Target, the ribonuclease VapC from Pseudomonadota: MVKPLFDTNVLVDYLNAVPEARTELQRYTEKAISIITWMEVMVGVNQDLEAATRSFLSGFDLIGVDERIAERAVSLRRNHRIKLPDAIIRATAQVHAMLLVTRNIRDFPAGDPGIRAPYKL

Starting antibody Fv: VH: QVQLVQSGAEVKKPGASVKVSCKASGYTFTDSFMNWVRQATGQGLEWMGWINPASGSTGYAQKFQGRVTMTRNTSISTAYMELSSLRSEDTAVYYCARTEVIDLRFYFDYWGQGTTVTVSS VL: QSVLTQPPSVSAAPGQKVTISCSGSSSKVMRQGISWYQQLPGTAPKLLIYDNNKRPSGIPDRFSGSKSGTSATLGITGLQTGDEADYYCGTAKLYKKIYSVFGGGTKLTVL

A model of the two together, with the target as the first chain:
């Protein structure tokens, strides 16, 4: 079974009490996020929910940006004109052979087997 | 076992202030937010704001910003709501209501019995 | 201009089914989980449904919830005279700014 890497928008949906996001996260016992996603989530978190948010994030394997991911992200940025944070997240999934789970399908080709779009808002 | 017990009814004149208390039992007081919701006779529920008992931080609905103050005393597991510059339209039942935030869900799972505040000249 | 809109009243006979709607002013408002509250005459509200369709312990399964598009629905089957109450939908936002909002309420009459 392919390990999921969750995009930032799914985690933000969870933090906004979106039930579909909670359901999707519960499908997997082992799951990952990029360090970029961790930072993007934490920037927007209310200080009074920080402890609960950190506990939630501790349930993910946290993947840093190494040279392989950085080089792949540069290629993705150039070839697809996506913003660098999104390129790093996508590169992380590709380098680690993970399923990218995201709500944002506008920036991805339809039918990409490496991408799962579990719900639509 | 969760119980929220509020202070008794109040009769006030226009221009006065009122302070309603809400004593919590059956859970760790600092693990949940306390909310205040009011209801004028024959009207709907109106959310007033929240307090995080752990930090004392608050957030108020825009309508009440500048007139409402929410506080707590953690040593006696009690939350307070004070509404100043009272008007006849502030006549309502005032409820405290708990939100459990550990699970990052935000709905009102337990309510106090309500405190009637009557503002008349 | 209400963020959440409910019909002011609904009625049905004992033993029948009734639904109560809750419509959001936009699709963004309806993204968060919808909760439902029952307020019996002279009492505090009581949580019936959370996360669109989940029941807390002690709530019978004749109460149900669903959400589709910009609308959520509370369903009540096997109506009893004790179900006569006001019903409120609610939702909340947690990320960045924390706030909550209720619908205007629906009075259920059991005739």
């Amino acid at each position: 079974m392919v390990k999921p890497l969750f995009d930032t928008n799914v985690l933000v949906d969870y933090l906004n009490a979106v039930p579909e996001a909670r359901t999707e996260l519960q499908r997997y016992t082992e799951k990952a996020i990029s360090i970029i996603t961790w930072m993007e989530v934490m920037v927007g978190v209310n200080q009074d929910l920080e402890a609960a948010t950190r506990s939630f994030l501790s349930g993910f394997d946290l993947i840093g940006v190494d040279e392989r991911i950085a080089e792949r992200a540069v290629s993705l940025r150039r070839n697809h004109r996506i913003k660098l944070p999104d390129a790093i997240i996508r590169a992380t999934a590709q380098v680690h052979a993970m399923l990218l789970v995201t709500r944002n399908i506008r920036d991805f080709p339809a039918g990409d087997p490496g991408i799962r779009a579990p719900y639509k808002l | 076992q969760v119980q929220l017990v509020q202070s008794g009814a109040e009769v006030k004149k226009p221009g006065a202030s009122v302070k309603v208390s809400c004593k919590a039992s059956g859970y760790t007081f600092t693990d949940s937010f306390m909310n205040w919701v009011r209801q004028a006779t024959g009207q709907g529920l109106e959310w007033m704001g929240w307090i995080n008992p752990a930090s004392g931080s608050t957030g108020y609905a825009q309508k009440f910003q500048g007139r409402v103050t929410m506080t707590r005393n953690t040593s006696i597991s009690t939350a307070y709501m004070e509404l100043s510059s009272l008007r006849s339209e502030d006549t309502a039942v005032y409820y405290c209501a708990r939100t459990e935030v550990i699970d990052l869900r935000f709905y009102f799972d337990y309510w106090g019995q309500g405190t009637t505040v009557t503002v008349s000249s | 201009q209400s963020v959440l809109t409910q019909p002011p009243s609904v009625s049905a006979a004992p033993g029948q089914k009734v639904t109560i709607s809750c419509s959001g002013s936009s699709s963004k408002v309806m993204r968060q989980g919808i909760s439902w509250y029952q307020q019996l005459p002279g009492t505090a509200p009581k949580l019936l449904i959370y996360d669109n369709n989940k029941r807390p312990s002690g709530i019978p399964d004749r109460f149900s919830g669903s959400k589709s598009g910009t609308s959520a629905t509370l369903g009540i089957t096997g109506l009893q005279t004790g179900d006569e109450a006001d019903y409120y939908c609610g939702t909340a936002k947690l990320y960045k700014k924390i706030y909550s909002v209720f619908g205007g309420g629906t009075k259920l009459t059991v005739l």

The site spanned two mostly helical stretches of VapC, Val12 to Arg22 and Glu40 to Phe56, plus Arg103 and Leu121. Heavy CDR-H1 and CDR-H2 surrounded target Asp48, CDR-H3 and CDR-L3 met the hydrophobic surface around target Leu15 and Leu49, and heavy Asp103 formed a salt bridge with target Arg22. Numbering is sequential along each chain; antibody residues are marked heavy or light, and unmarked residues belong to VapC. All structures and binding effects here were computed, not measured.

The first step combined light Y95M and I98S in CDR-L3, and predicted affinity decreased sharply. Light Tyr95 had rested against Val12, Leu15, Val41, Gly44 and Val45 and hydrogen-bonded to the target backbone; methionine reached only Leu15, Asn16 and Leu49. Serine lost the isoleucine's contacts with Asn46 and Leu49. Either loss could have been responsible.

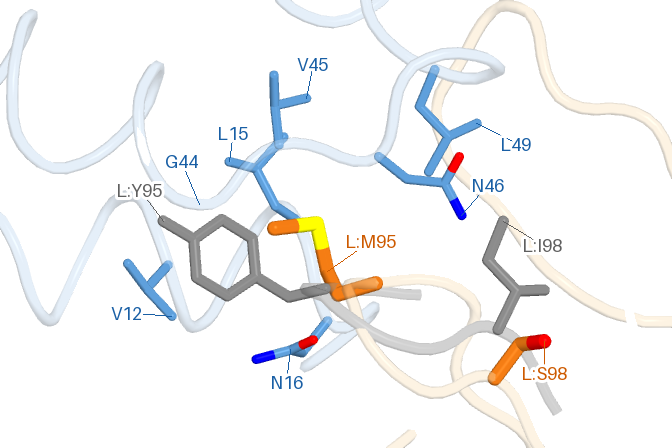
Light Y95M and I98S, with old side chains gray, new ones orange, and target residues including Leu15, Gly44 and Leu49 blue. The close-ups each come from a single predicted structure, whose polar contacts are dashed; only those that persist from model to model count as bonds in the text.

Heavy S57N with light L94N ranked better than the start and became the current lead. In CDR-H2, asparagine kept the serine's hydrogen bond to Asp48 and added packing there. In CDR-L3, asparagine only grazed Leu15, Asn16 and Leu49, which leucine had engaged, but light Tyr95 gained a backbone hydrogen bond to Asn46 as the loop's bonds to Gly44 lapsed. Heavy Phe106 also replaced heavy Val101 against Leu49. Neither substitution could be credited alone.

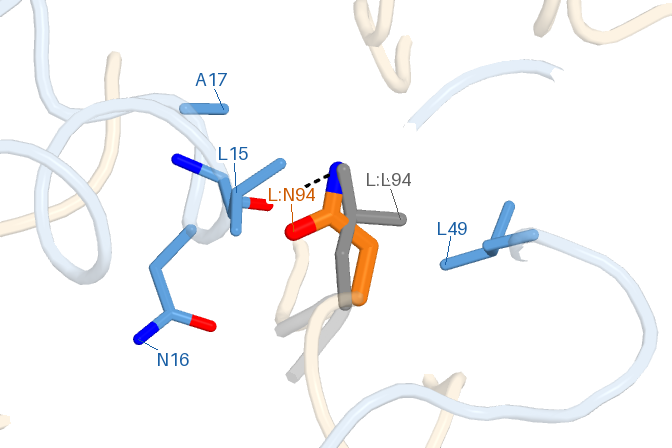
Light L94N beside target Leu15, Asn16, Ala17 and Leu49.

Heavy N52Y and N57K, made on that lead, were predicted to be severely damaging. Both CDR-H2 asparagines had hydrogen-bonded to Asp48. The variant could not be placed reliably on the target, so crowding of this polar cluster by larger side chains was only a possible cause.

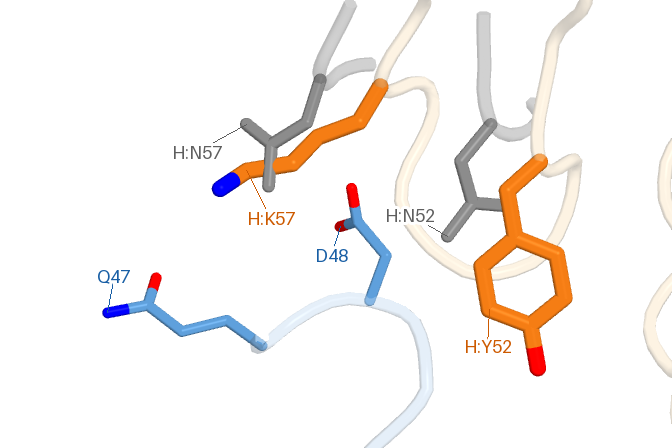
Heavy N52Y and N57K near target Gln47 and Asp48.

Light D51T in CDR-L2 decreased predicted affinity. Threonine lay against Pro19 just as aspartate had, so the contacts did not explain the result. Removing a negative charge near Arg22 may have mattered.

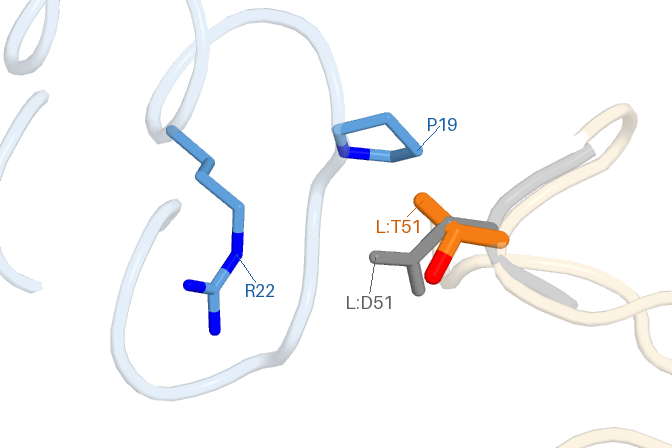
Light D51T with target Pro19 and Arg22.

Pairing heavy F33Y with heavy N57Y was predicted to destabilize the complex greatly. In CDR-H1, heavy Tyr33 exchanged packing against Asp48 and Leu49 for a hydrogen bond to Asp48. Heavy Tyr57 leaned on Gln47 and Asp48 without the asparagine's hydrogen bond, and heavy Leu104 lost Tyr14 and Ala52. The added bulk may have displaced the heavy chain.

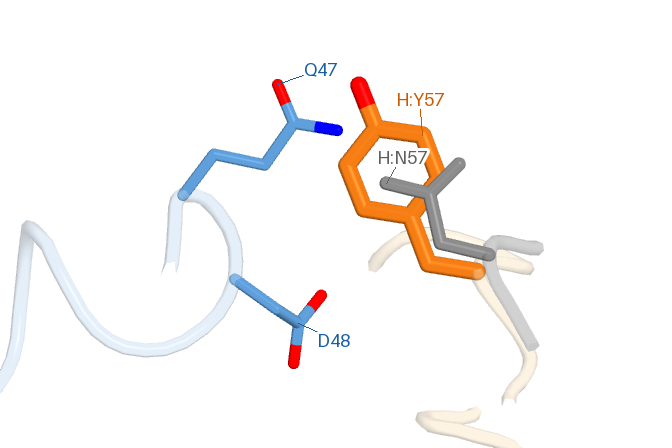
Heavy N57Y next to target Gln47 and Asp48.

Light G33R in CDR-L1 ranked far worse than the current lead. Glycine had made a backbone-to-backbone hydrogen bond with Ala17, and no dependable arrangement emerged with arginine. So close an approach probably left little room for a long side chain.

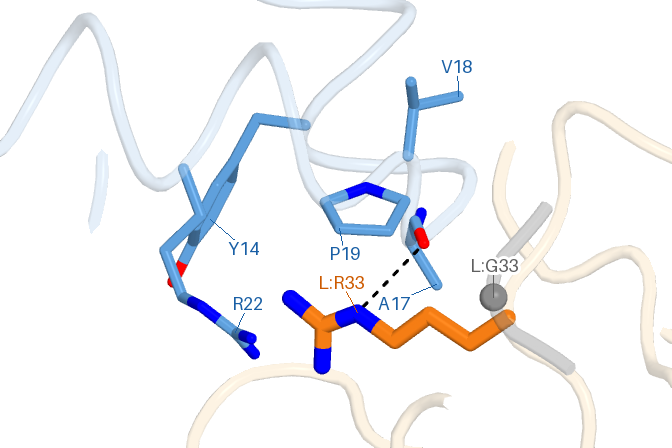
Light G33R among target Tyr14, Ala17, Pro19 and Arg22.

Predicted affinity decreased with heavy S55G and L104V together. Glycine removed a CDR-H2 hydrogen bond to Asp48. In CDR-H3, the shorter valine kept Tyr14 and Leu15 but no longer reached Ala52 or Phe56. Either the lost bond or poorer hydrophobic filling could account for the decline.

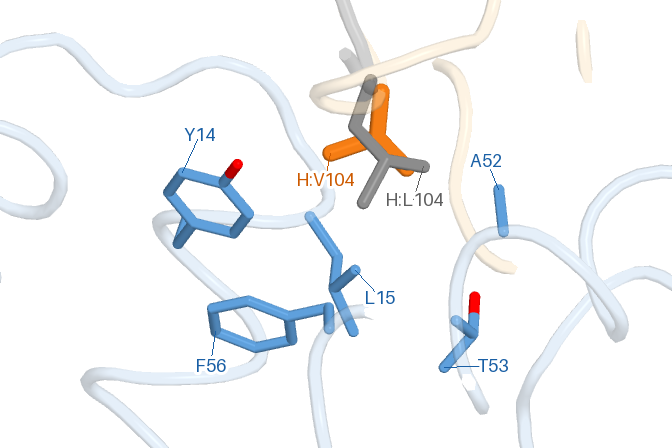
Heavy L104V with target Tyr14, Leu15, Ala52 and Phe56.

Heavy L104F alone was predicted to be advantageous and was carried into the current lead. Phenylalanine retained the leucine's contacts with Tyr14, Leu15 and Ala52, and touched Thr53 instead of Phe56. The larger ring plausibly filled this mostly nonpolar space between helices more completely.

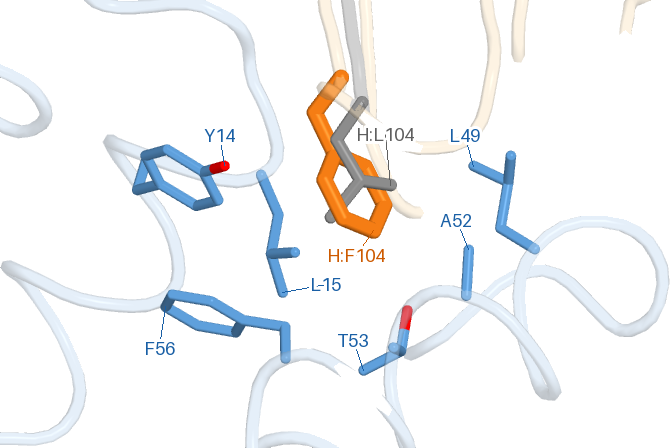
Heavy L104F with target Tyr14, Leu15, Ala52, Thr53 and Phe56.

The next step, heavy N57S with heavy F106H, ranked worse. Serine made only glancing contact with Gln47 and Asp48, losing the asparagine's hydrogen bond, while the more polar histidine in CDR-H3 scarcely met Leu49, where phenylalanine had rested. Their contributions could not be separated.

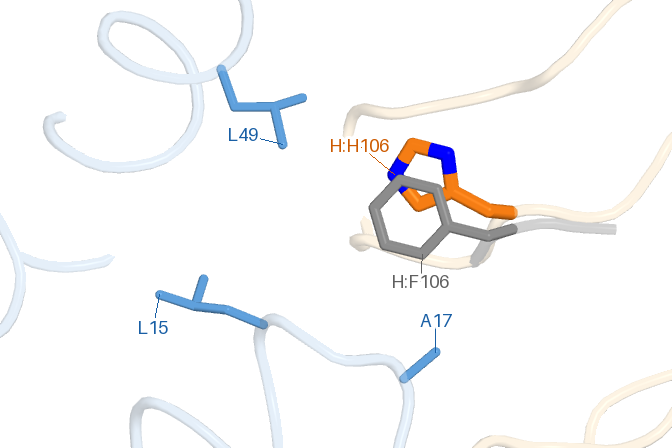
Heavy F106H near target Leu15, Ala17 and Leu49.

Light S100T in CDR-L3 was predicted to be tolerated, ranking about level with the current lead, and was not kept. Neither side chain engaged the target consistently, so the added methyl group presumably had little to affect.

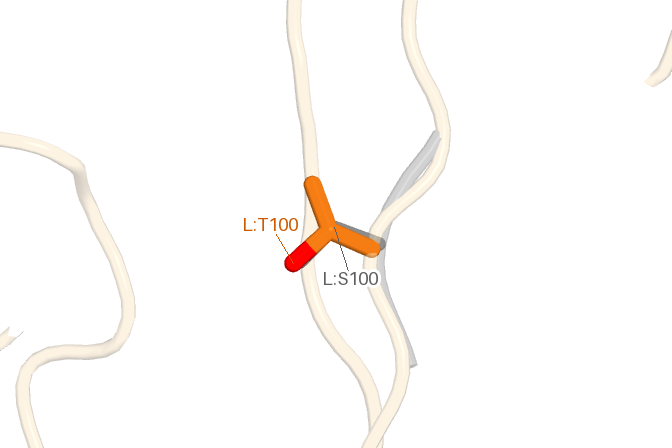
Light S100T, with no target residue close enough to draw.

Light K28D in CDR-L1 was predicted to be damaging. Neither lysine nor aspartate held a lasting contact with VapC, leaving the result unexplained. The charge reversal might have altered loop shape or longer-range electrostatics.

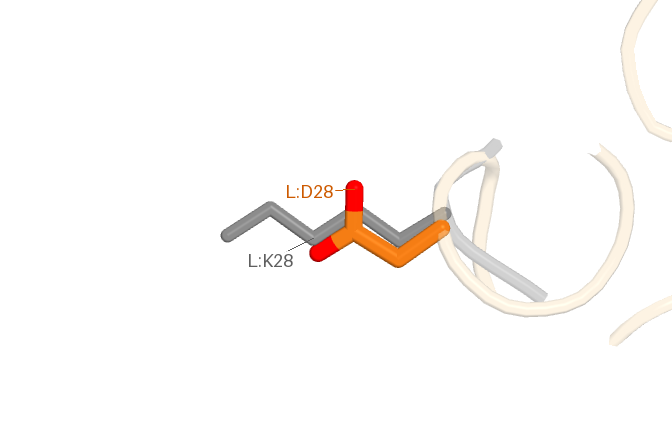
Light K28D, with no target residue within drawing range.

Heavy R105V in CDR-H3 was predicted to destabilize the complex. Arginine had lain against Arg22 despite their shared charge, whereas valine only brushed Ala17 and Arg22. Heavy Asp103 also lost its backbone hydrogen bond to Arg22, and light Lys54 came near that residue. These changes apparently outweighed any relief of repulsion.

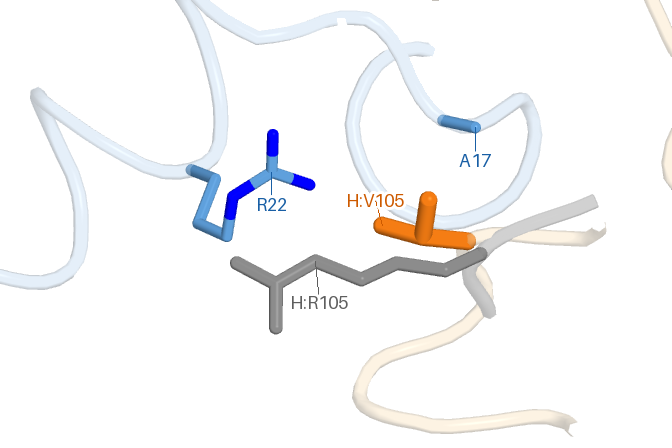
Heavy R105V beside target Ala17 and Arg22.

Heavy R105S combined with light Y95M decreased predicted affinity. Serine replaced the arginine's packing with a hydrogen bond to Arg22, and methionine this time preserved the tyrosine's packing partners and its backbone bonds to Asn16 and Asn46. The contacts offered no clear cause, though both replacements were smaller and may have fitted less snugly.

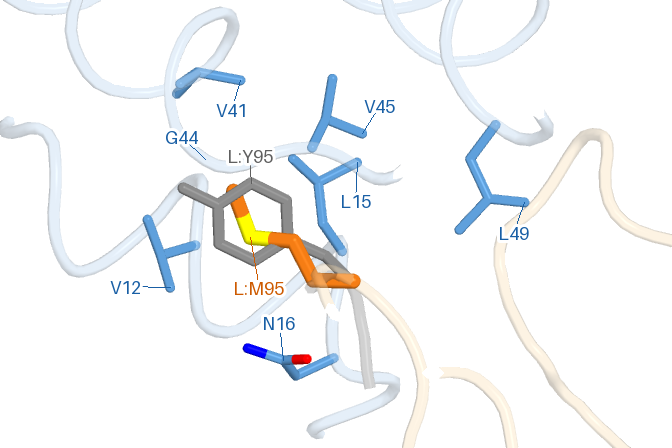
Light Y95M among target Val12, Leu15, Asn16, Val41 and Val45.

With heavy F106K, the design ranked worse. Lysine lay against Ala17 instead of Leu49, while heavy Arg105 lost its packing with Arg22 and light Asn94 its packing with Asn16. A positive charge may have been poorly suited to this largely nonpolar spot beside heavy Arg105.

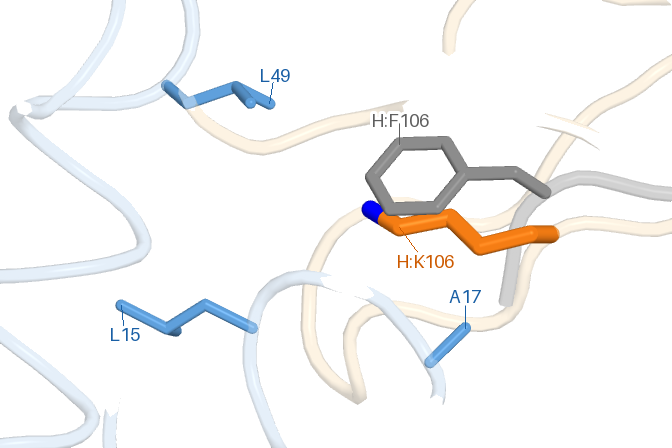
Heavy F106K with target Leu15, Ala17 and Leu49.

Heavy V101M in CDR-H3 and light Q32R in CDR-L1 were together predicted to be damaging. Both positions had only marginal contacts, which narrowed: methionine kept Leu49 but not Ala52, and arginine kept Asn16 and Ala17 but not Val18 or Pro19. Heavy Phe33 also lost Leu49, suggesting an indirect disturbance.

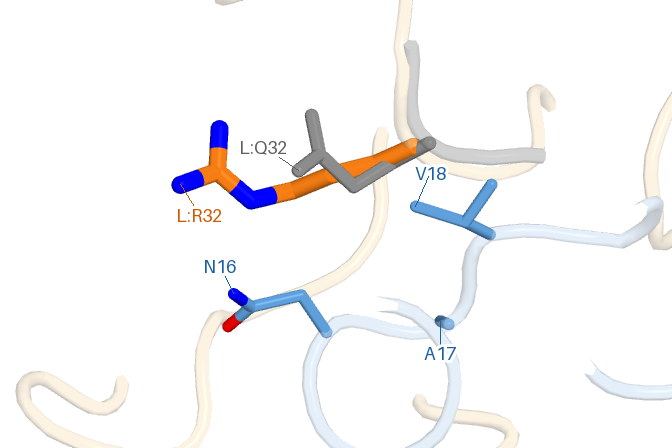
Light Q32R near target Asn16, Ala17 and Val18.

Heavy F106T left predicted affinity essentially unchanged and was not adopted. Like lysine, threonine traded Leu49 for Ala17, so losing Leu49 alone probably did not explain the lysine result. Heavy Phe104 gained Phe56, and light Asn94 exchanged packing with Asn16 for a backbone hydrogen bond, which may have compensated.

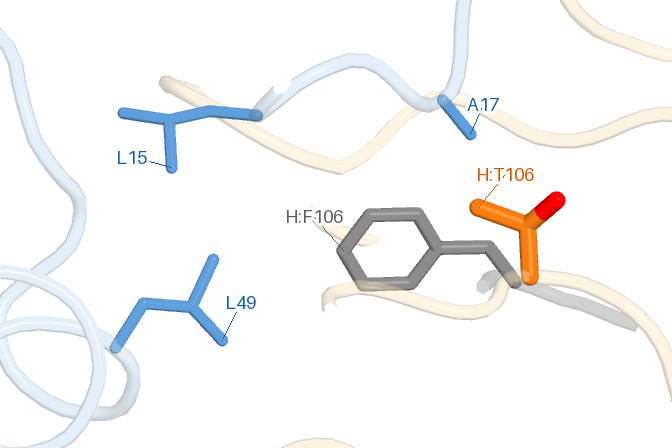
Heavy F106T beside target Leu15, Ala17 and Leu49.

The best design carried heavy S57N, heavy L104F and light L94N. It ranked far better than the start, with moderate confidence in its predicted interface.

Final sequence: VH: QVQLVQSGAEVKKPGASVKVSCKASGYTFTDSFMNWVRQATGQGLEWMGWINPASGNTGYAQKFQGRVTMTRNTSISTAYMELSSLRSEDTAVYYCARTEVIDFRFYFDYWGQGTTVTVSS VL: QSVLTQPPSVSAAPGQKVTISCSGSSSKVMRQGISWYQQLPGTAPKLLIYDNNKRPSGIPDRFSGSKSGTSATLGITGLQTGDEADYYCGTAKNYKKIYSVFGGGTKLTVL

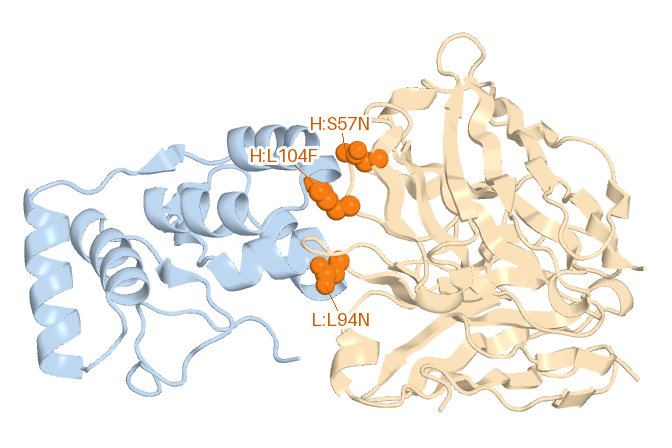
The whole final complex, with VapC pale blue, the antibody pale orange, and side chains that differ from the start as orange spheres.

Overall, the predictions favored compact hydrogen-bonding side chains around Asp48, namely heavy Asn52, Ser55 and Asn57, flanked by aromatic heavy Phe33 and Trp50. On the hydrophobic surface they favored phenylalanine at heavy 104, the only gain traced to a single substitution, along with light Tyr95 against Val12, Leu15 and Val41, and light Ile98 against Leu49. Support for the Asp48 cluster and for light Asn94, Tyr95 and Ile98 came only from contacts and paired substitutions.

Near Ala17 and Arg22, the preferred arrangement kept glycine at light 33, arginine at heavy 105, and aspartates at heavy 103 and light 51, both salt-bridged to Arg22 in the final model. Heavy 106 accepted phenylalanine or threonine. The predictions disfavored bulky replacements around Asp48, arginine at light 33, lysine at heavy 106, shortening heavy Arg105, and reversing the charge of light Lys28, even though it made no consistent contact with the target.